User: The target is the ricin B-type lectin domain of SNAI, a ribosome-inactivating protein from Sambucus nigra: VEPLVTFIVGYKQMCLRENGENNFVWLEDCVLNRVQQEWALYGDGTIRVNSNRSLCVTSEDHEPSDLIVILKCEGSGNQRWVFNTNGTISNPNAKLLMDVAQRDVSLRKIILYRPTGNPNQQWITT
The starting design is an 81-residue minibinder: SRSEPESELAALIRRAARSVRRGPLKRGRLAAIYFYAAEAGISDEELRRRAVENGVVSEEDWPKFKERLEAAQREFERLPQ

In silico complex, binder last:
Amino acid sequence: VEPLVTFIVGYKQMCLRENGENNFVWLEDCVLNRVQQEWALYGDGTIRVNSNRSLCVTSEDHEPSDLIVILKCEGSGNQRWVFNTNGTISNPNAKLLMDVAQRDVSLRKIILYRPTGNPNQQWITT
Amino acid sequence: SRSEPESELAALIRRAARSVRRGPLKRGRLAAIYFYAAEAGISDEELRRRAVENGVVSEEDWPKFKERLEAAQREFERLPQ
Repeated sequence: VEPLVTFIVGYKQMCLRENGENNFVWLEDCVLNRVQQEWALYGDGTIRVNSNRSLCVTSEDHEPSDLIVILKCEGSGNQRWVFNTNGTISNPNAKLLMDVAQRDVSLRKIILYRPTGNPNQQWITT
Repeated sequence: SRSEPESELAALIRRAARSVRRGPLKRGRLAAIYFYAAEAGISDEELRRRAVENGVVSEEDWPKFKERLEAAQREFERLPQ
């Protein structure tokens, strides 16, 4: 089954962007056809860099306020994500959500944080 | 998630103190510590004091730890425009 290729749009209509292996995920203005903003959503729960599907969105330490990074896919819960019907993206092992740090898009930082119900934890695939 | 950078830093340091018993802190945690210290206006010297007092790192090992904090931030800053 083919993965779903998508943009991931969040707070203030900005998009998740990869910056290469071993680097952090950013939030930035959405740019049509920008390959760094394209993600392949796999049935195993991984969110992969579409231009290099051996790379996965990863939570390393599973603690609140930790920054999310891109690492080689390893098949662990560190790289398992659930897109929930309420608009959140969770890592079930961490029991935390993808969150735009400080509700401040100028900082570009994407973290894990406890559920707050705030708009900086809302995401849409497109 | 934004509220109290000082409060977030304090929580991160307490959690880091627990985590180091199991192994070295990873880059996402290191970057978070550095980020919130900067947002709170905490000097490197004050961060050292807090990290040592809370058991995150020994006084002797602080220079290596600071290098790891800076490396984690450089990975983030190295990413261009």
What is the site like?

Advisor: The target offers aromatic and aliphatic side chains (Phe24, Trp26, Leu67, Val69, Leu107, Tyr113), an acidic loop from Glu60 to Asp66, and a mixed polar stretch from Asp99 to Lys109. Every structure and effect described here is predicted, with no binding measurements behind it. The starting design, our first parent, has no reliable placement on the target.

User: What happens with binder Lys26 to Glu and Leu79 to Val?

Advisor: The mutant underperforms in silico. Both positions lie in loops, and neither design docks convincingly, so no contacts explain the difference. The parent stays.

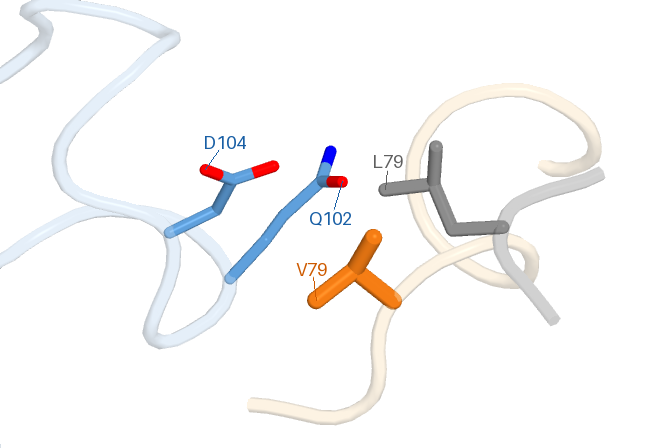
Leu79 to Val with target Gln102 and Asp104, showing the old side chain in gray, the new one in orange and target residues in blue. Dashes in these pictures mark polar contacts in a single prediction; a bond that most other predictions lack is treated as absent in the text.

User: And Lys26 to Pro with Leu79 to Arg?

Advisor: This pair is disfavored by the calculation. Proline restricts one loop and arginine adds charge to the other, but the placement remains too uncertain to interpret. Neither is kept.

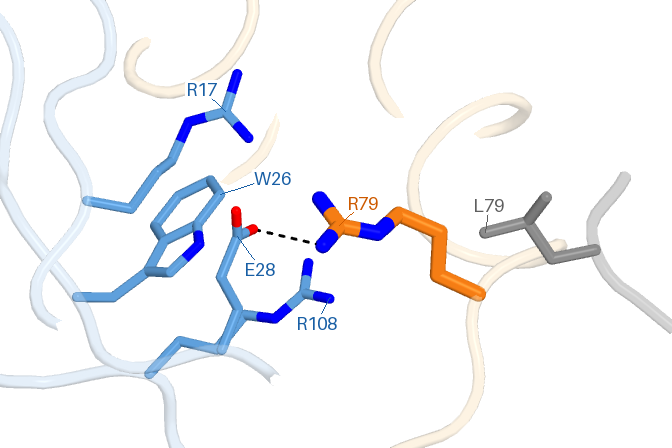
Leu79 to Arg with target Arg17, Trp26, Glu28 and Arg108.

User: What about Arg27 to Leu and Arg29 to Lys?

Advisor: Predicted affinity is much higher, and a well-defined pose appears. On binder helix 2, Leu27 rests against target Phe24 and Val69, while Lys29 lies along target Asp61 and forms salt bridges with Glu63 and Asp66. Leucine plausibly suits the hydrophobic patch better than charged arginine, and lysine complements the acidic loop, though their contributions cannot be separated. This mutant becomes the parent.

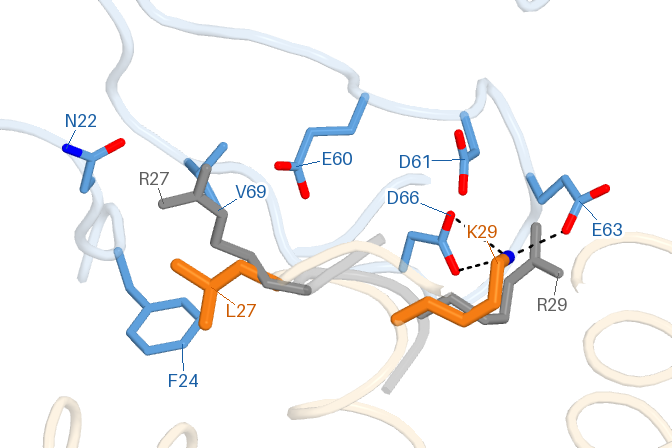
Arg27 to Leu and Arg29 to Lys with target Phe24, Asp61, Glu63, Asp66 and Val69.

User: How does Glu39 to Gln fare?

Advisor: It is predicted to be beneficial and is carried forward. Glu39, on helix 2, leans on target Leu107, which Gln39 only grazes. Elsewhere, binder Ser3 gains a hydrogen bond to target Gln102 and binder Leu79 meets target Asn23, while binder Phe76 leaves target Leu67. Removing a charge beside a leucine may help, or the benefit may come from those distant adjustments.

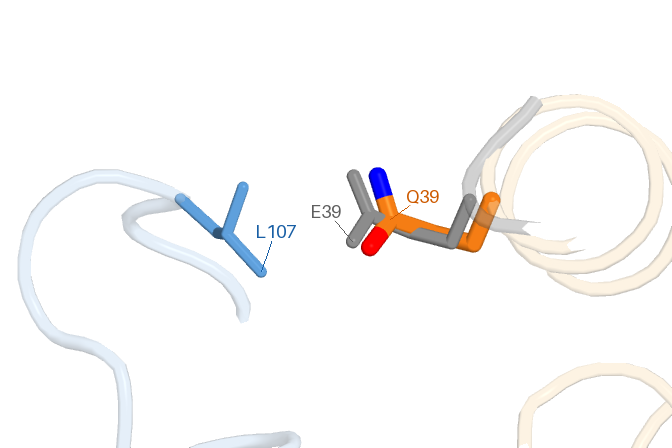
Glu39 to Gln with target Leu107.

User: What do Lys26 to Arg and Ala31 to Val do?

Advisor: They are computed to be strongly unfavorable, so the parent stands. In it, loop residue Lys26 lies against target Glu60 and pairs with Asp61, and Ala31 on helix 2 touches target Phe24. The mutant has no dependable pose. Arginine preserves the charge, so its shape or crowding by the branched valine could be responsible.

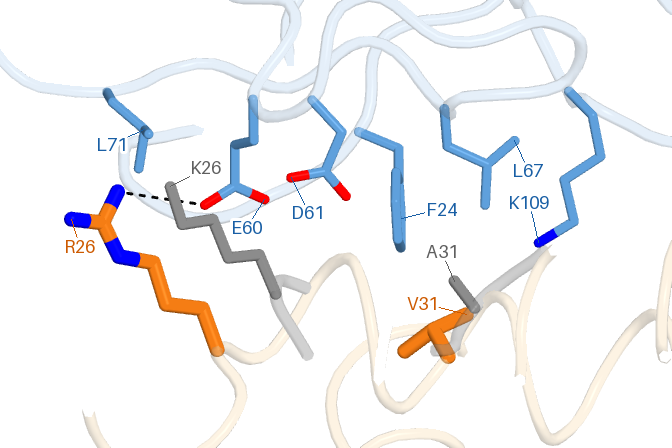
Lys26 to Arg and Ala31 to Val with target Phe24, Glu60, Asp61 and Leu67.

User: And Glu8 to Tyr with Leu27 to Val?

Advisor: This mutant underperforms badly in silico and is dropped. Glu8, on helix 1, hydrogen bonds to target Ser65 and Tyr113, and Leu27 contacts target Asn22, Phe24 and Val69. With both changed, the docking becomes uncertain. Tyrosine may not reproduce the carboxylate's bonds, and valine may be too short for the patch.

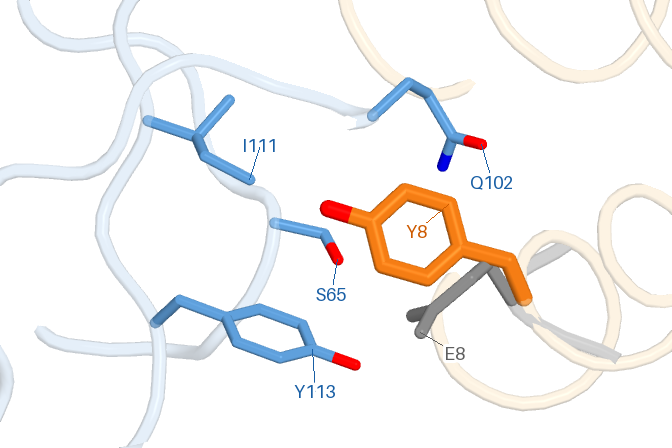
Glu8 to Tyr with target Ser65, Gln102, Ile111 and Tyr113.

User: What about Arg2 to Phe and Phe35 to Tyr?

Advisor: Predicted affinity is far lower, and no clear pose survives. The parent's Arg2, in the N-terminal loop, hydrogen bonds to the backbone of target Gln102, although it sits near the like-charged Arg103. Phe35, on helix 2, presses against target Leu107 and Lys109. Losing that bond or pushing a hydroxyl into this contact could outweigh any relief from repulsion. Both are discarded.

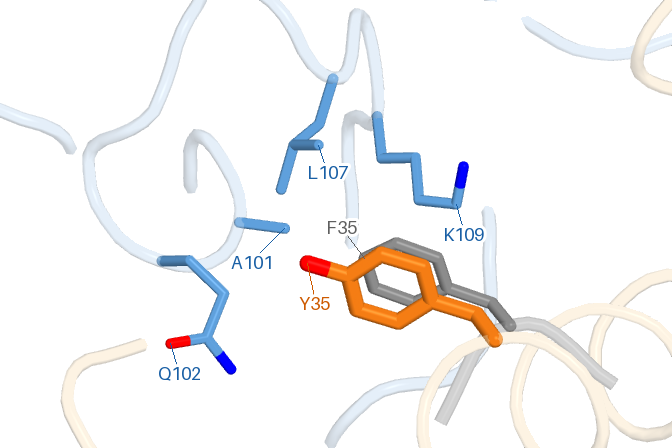
Phe35 to Tyr with target Ala101, Gln102, Leu107 and Lys109.

User: How about Leu79 to Arg with Pro80 to Leu?

Advisor: The calculation strongly disfavors them, leaving the parent unchanged. In the C-terminal loop, Leu79 lies against target Asn19, Asn23 and Trp26, and Pro80 brushes target Arg17 and Trp26. The mutant cannot be placed with confidence. A long charged side chain may fit this surface poorly, and losing proline may loosen the tail.

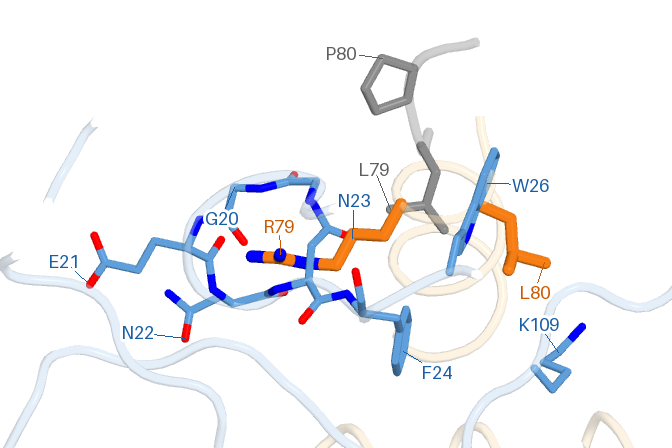
Leu79 to Arg and Pro80 to Leu with target Asn19, Asn23, Phe24 and Trp26.

User: And Leu27 to Tyr alone?

Advisor: It is predicted to be highly deleterious and is not kept. Leucine's fit against target Asn22, Phe24 and Val69 gives way to an unresolved pose. This single mutation shows how selective the position is: a rigid ring with a hydroxyl is probably too bulky or too polar there.

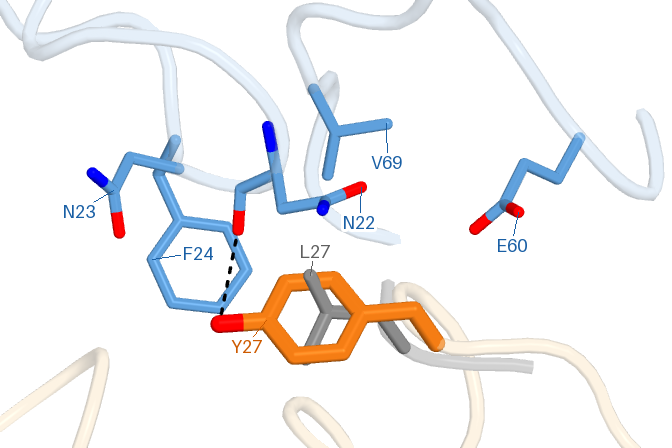
Leu27 to Tyr with target Asn22, Phe24, Glu60 and Val69.

User: What happens with Glu75 to Gln and Leu79 to Pro?

Advisor: The mutant outperforms the parent by a wide margin in silico and replaces it. Glu75, on helix 4, only skims target Asn22, Asn23 and Phe24, whereas Gln75 hydrogen bonds to the Asn22 backbone and settles against the other two. An amide can donate a hydrogen bond where a carboxylate cannot. Pro79 keeps target Asn19 and Trp26, gives up Asn23, and may stiffen the tail.

Elsewhere, binder Ser1 and Phe35 gain contacts with target Gln102, and binder Phe76 regains target Leu67, while Leu27 loses target Asn22. The credit belongs to the pair.

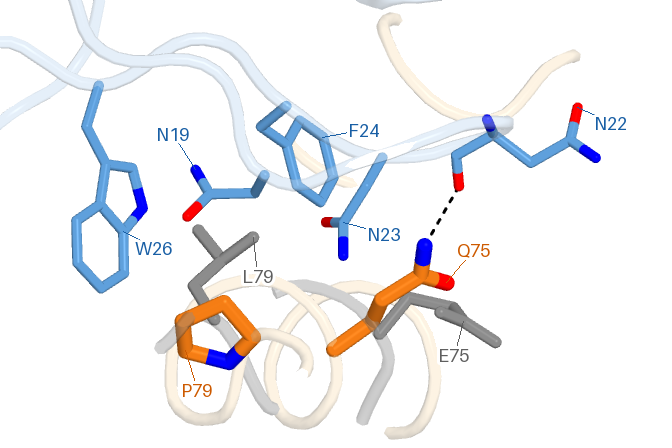
Glu75 to Gln and Leu79 to Pro with target Asn19, Asn22, Asn23, Phe24 and Trp26.

User: What does Phe35 to Val do?

Advisor: Predicted affinity falls sharply, so Phe35 stays. Its ring spans target Gln102, Leu107 and Lys109, but valine reaches only Lys109. Binder Ser1 and Ser3 also lose hydrogen bonds to target Gln102, suggesting that the ring both fills space and supports the N-terminal contacts.

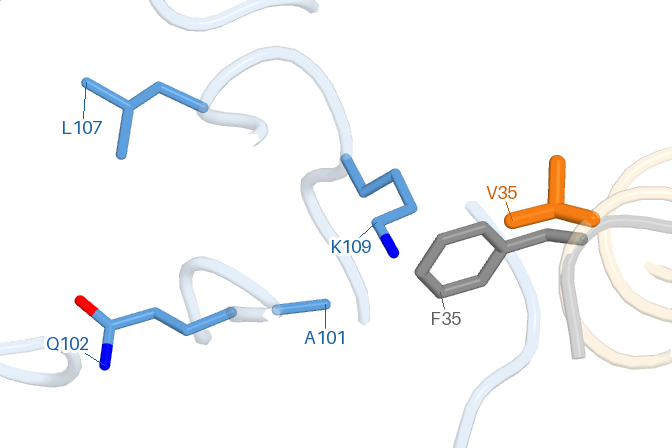
Phe35 to Val with target Ala101, Gln102, Leu107 and Lys109.

User: And Lys29 to Arg with Tyr36 to Ser?

Advisor: That combination is computed to be unfavorable and is set aside. Lys29 forms salt bridges with target Asp61, Glu63 and Asp66, of which arginine retains only the one to Asp66. On the same helix, serine loses Tyr36's contact with target Ser65. Binder Arg15 picks up a salt bridge to target Glu63, but Ser1 and Ser3 lose bonds to target Gln102. Lysine seems to fit the acidic cluster better, although the lost ring could also matter.

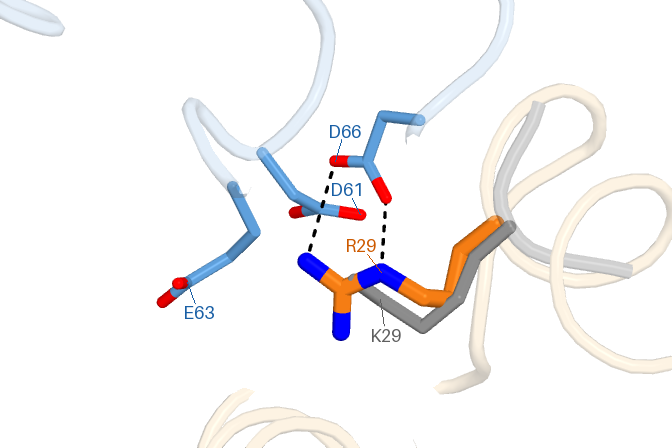
Lys29 to Arg with target Asp61, Glu63 and Asp66.

User: What about Ser1 to Asn and Ala32 to Ile?

Advisor: They are heavily disfavored by the calculation, and neither is retained. Ser1 hydrogen bonds to target Asp99 and Gln102 through both backbone and side chain, and touches Tyr113. Asn1 merely rests on target Arg103. On helix 2, Ala32 lightly touches target Ser65 to Leu67, while isoleucine presses on Leu67 and Lys109. That added packing comes with binder Glu8 losing its packing on target Tyr113, so the extra bulk may disturb a close fit.

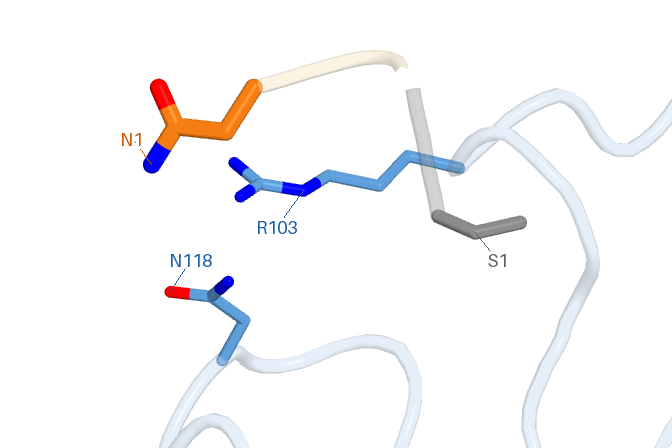
Ser1 to Asn with target Arg103 and Asn118.

User: How do Leu27 to Phe and Phe35 to Asn fare?

Advisor: The mutant underperforms severely in silico, with no trustworthy pose, and the parent remains. Leu27 loses its hold on target Phe24 and Val69, and position 35 its hold on target Gln102, Leu107 and Lys109. Either mutation could suffice, given the earlier results with a ring at 27 and a small residue at 35.

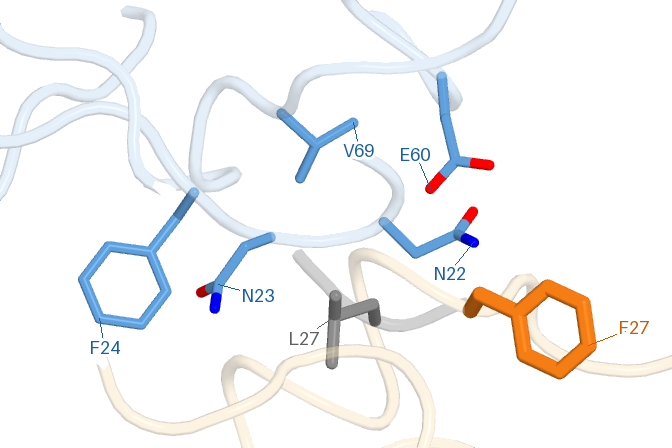
Leu27 to Phe with target Asn22, Phe24, Glu60 and Val69.

User: And Ser1 to Phe with Pro80 to Leu?

Advisor: Predicted affinity is lower, so both are left behind. Phe1 trades serine's bonds with target Asp99 and Gln102 for a backbone hydrogen bond to Arg103, and binder Ser3 loses a bond to Gln102. Leu80 gives up proline's contact with target Asn19 and only grazes Arg17 and Asn23. Like asparagine, phenylalanine may be too large for serine's niche, though neither is tested alone.

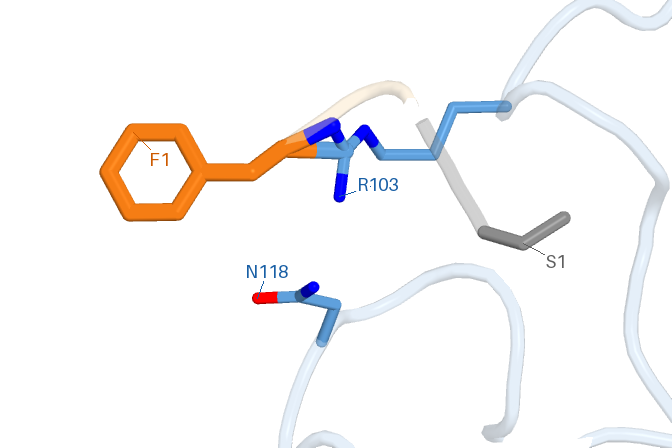
Ser1 to Phe with target Arg103 and Asn118.

User: What about Tyr36 to Ser with Ala72 to Phe?

Advisor: This is predicted to be very deleterious and is not adopted. Ser36 again loses target Ser65. On helix 4, Phe72 sits firmly against target Phe24, which alanine hardly reaches, but the binder shifts and its Ser1 and Ser3 lose bonds to target Gln102. The new ring may act as a wedge, although those bonds also disappear in the other Ser36 mutant.

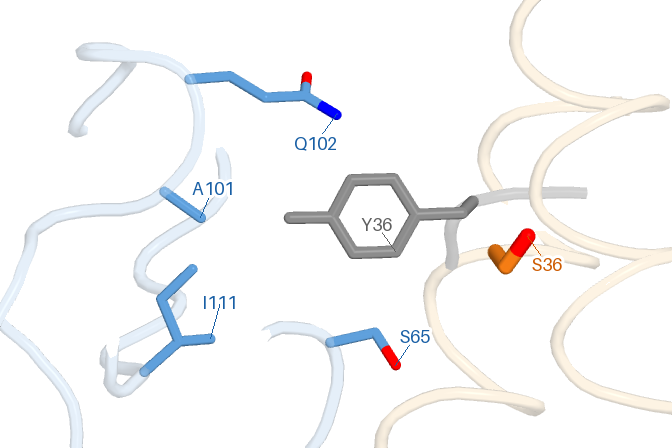
Tyr36 to Ser with target Ser65, Ala101, Gln102 and Ile111.

User: Which design comes out best?

Advisor: The one combining Arg27 to Leu, Arg29 to Lys, Glu39 to Gln, Glu75 to Gln and Leu79 to Pro. It far outperforms the start in silico and has a confidently predicted interface: SRSEPESELAALIRRAARSVRRGPLKLGKLAAIYFYAAQAGISDEELRRRAVENGVVSEEDWPKFKERLEAAQRQFERPPQ

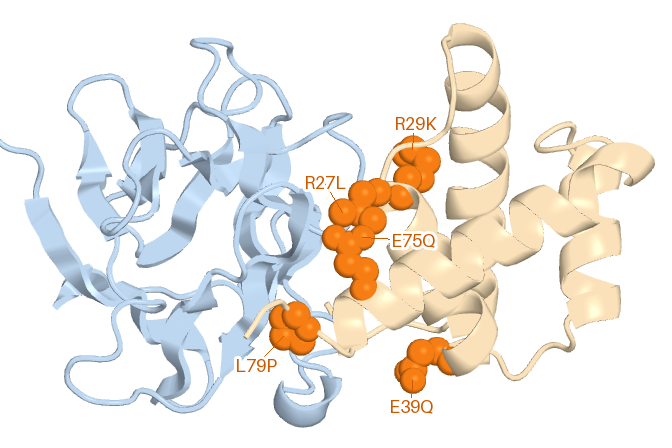
The final complex, with the target pale blue, the binder pale orange and side chains that differ from the start as orange spheres.

User: So what does this target want from a binder?

Advisor: The predictions favor a hydrophobic core with well-fitted polar edges. Binder Leu27 covers target Phe24 and Val69, Phe35 spans Gln102, Leu107 and Lys109, and Phe76 lies among Phe24, Trp26 and Leu67. Binder Gly28 hydrogen bonds through its backbone to target Glu60 and Leu67, flanked by lysines at 26 and 29 that meet the acidic loop.

At the edges, they favor small, polar Ser1 and Ser3 by target Asp99 and Gln102, Glu8 and Tyr36 by target Ser65, neutral glutamines at 39 and 75, and prolines at 79 and 80 by target Asn19.

The clearest things to avoid are tyrosine at 27 and a side chain as small as valine at 35. Paired mutations also caution against enlarging Ser1 or the alanines at 31, 32 and 72, shrinking Tyr36, or swapping either lysine for arginine.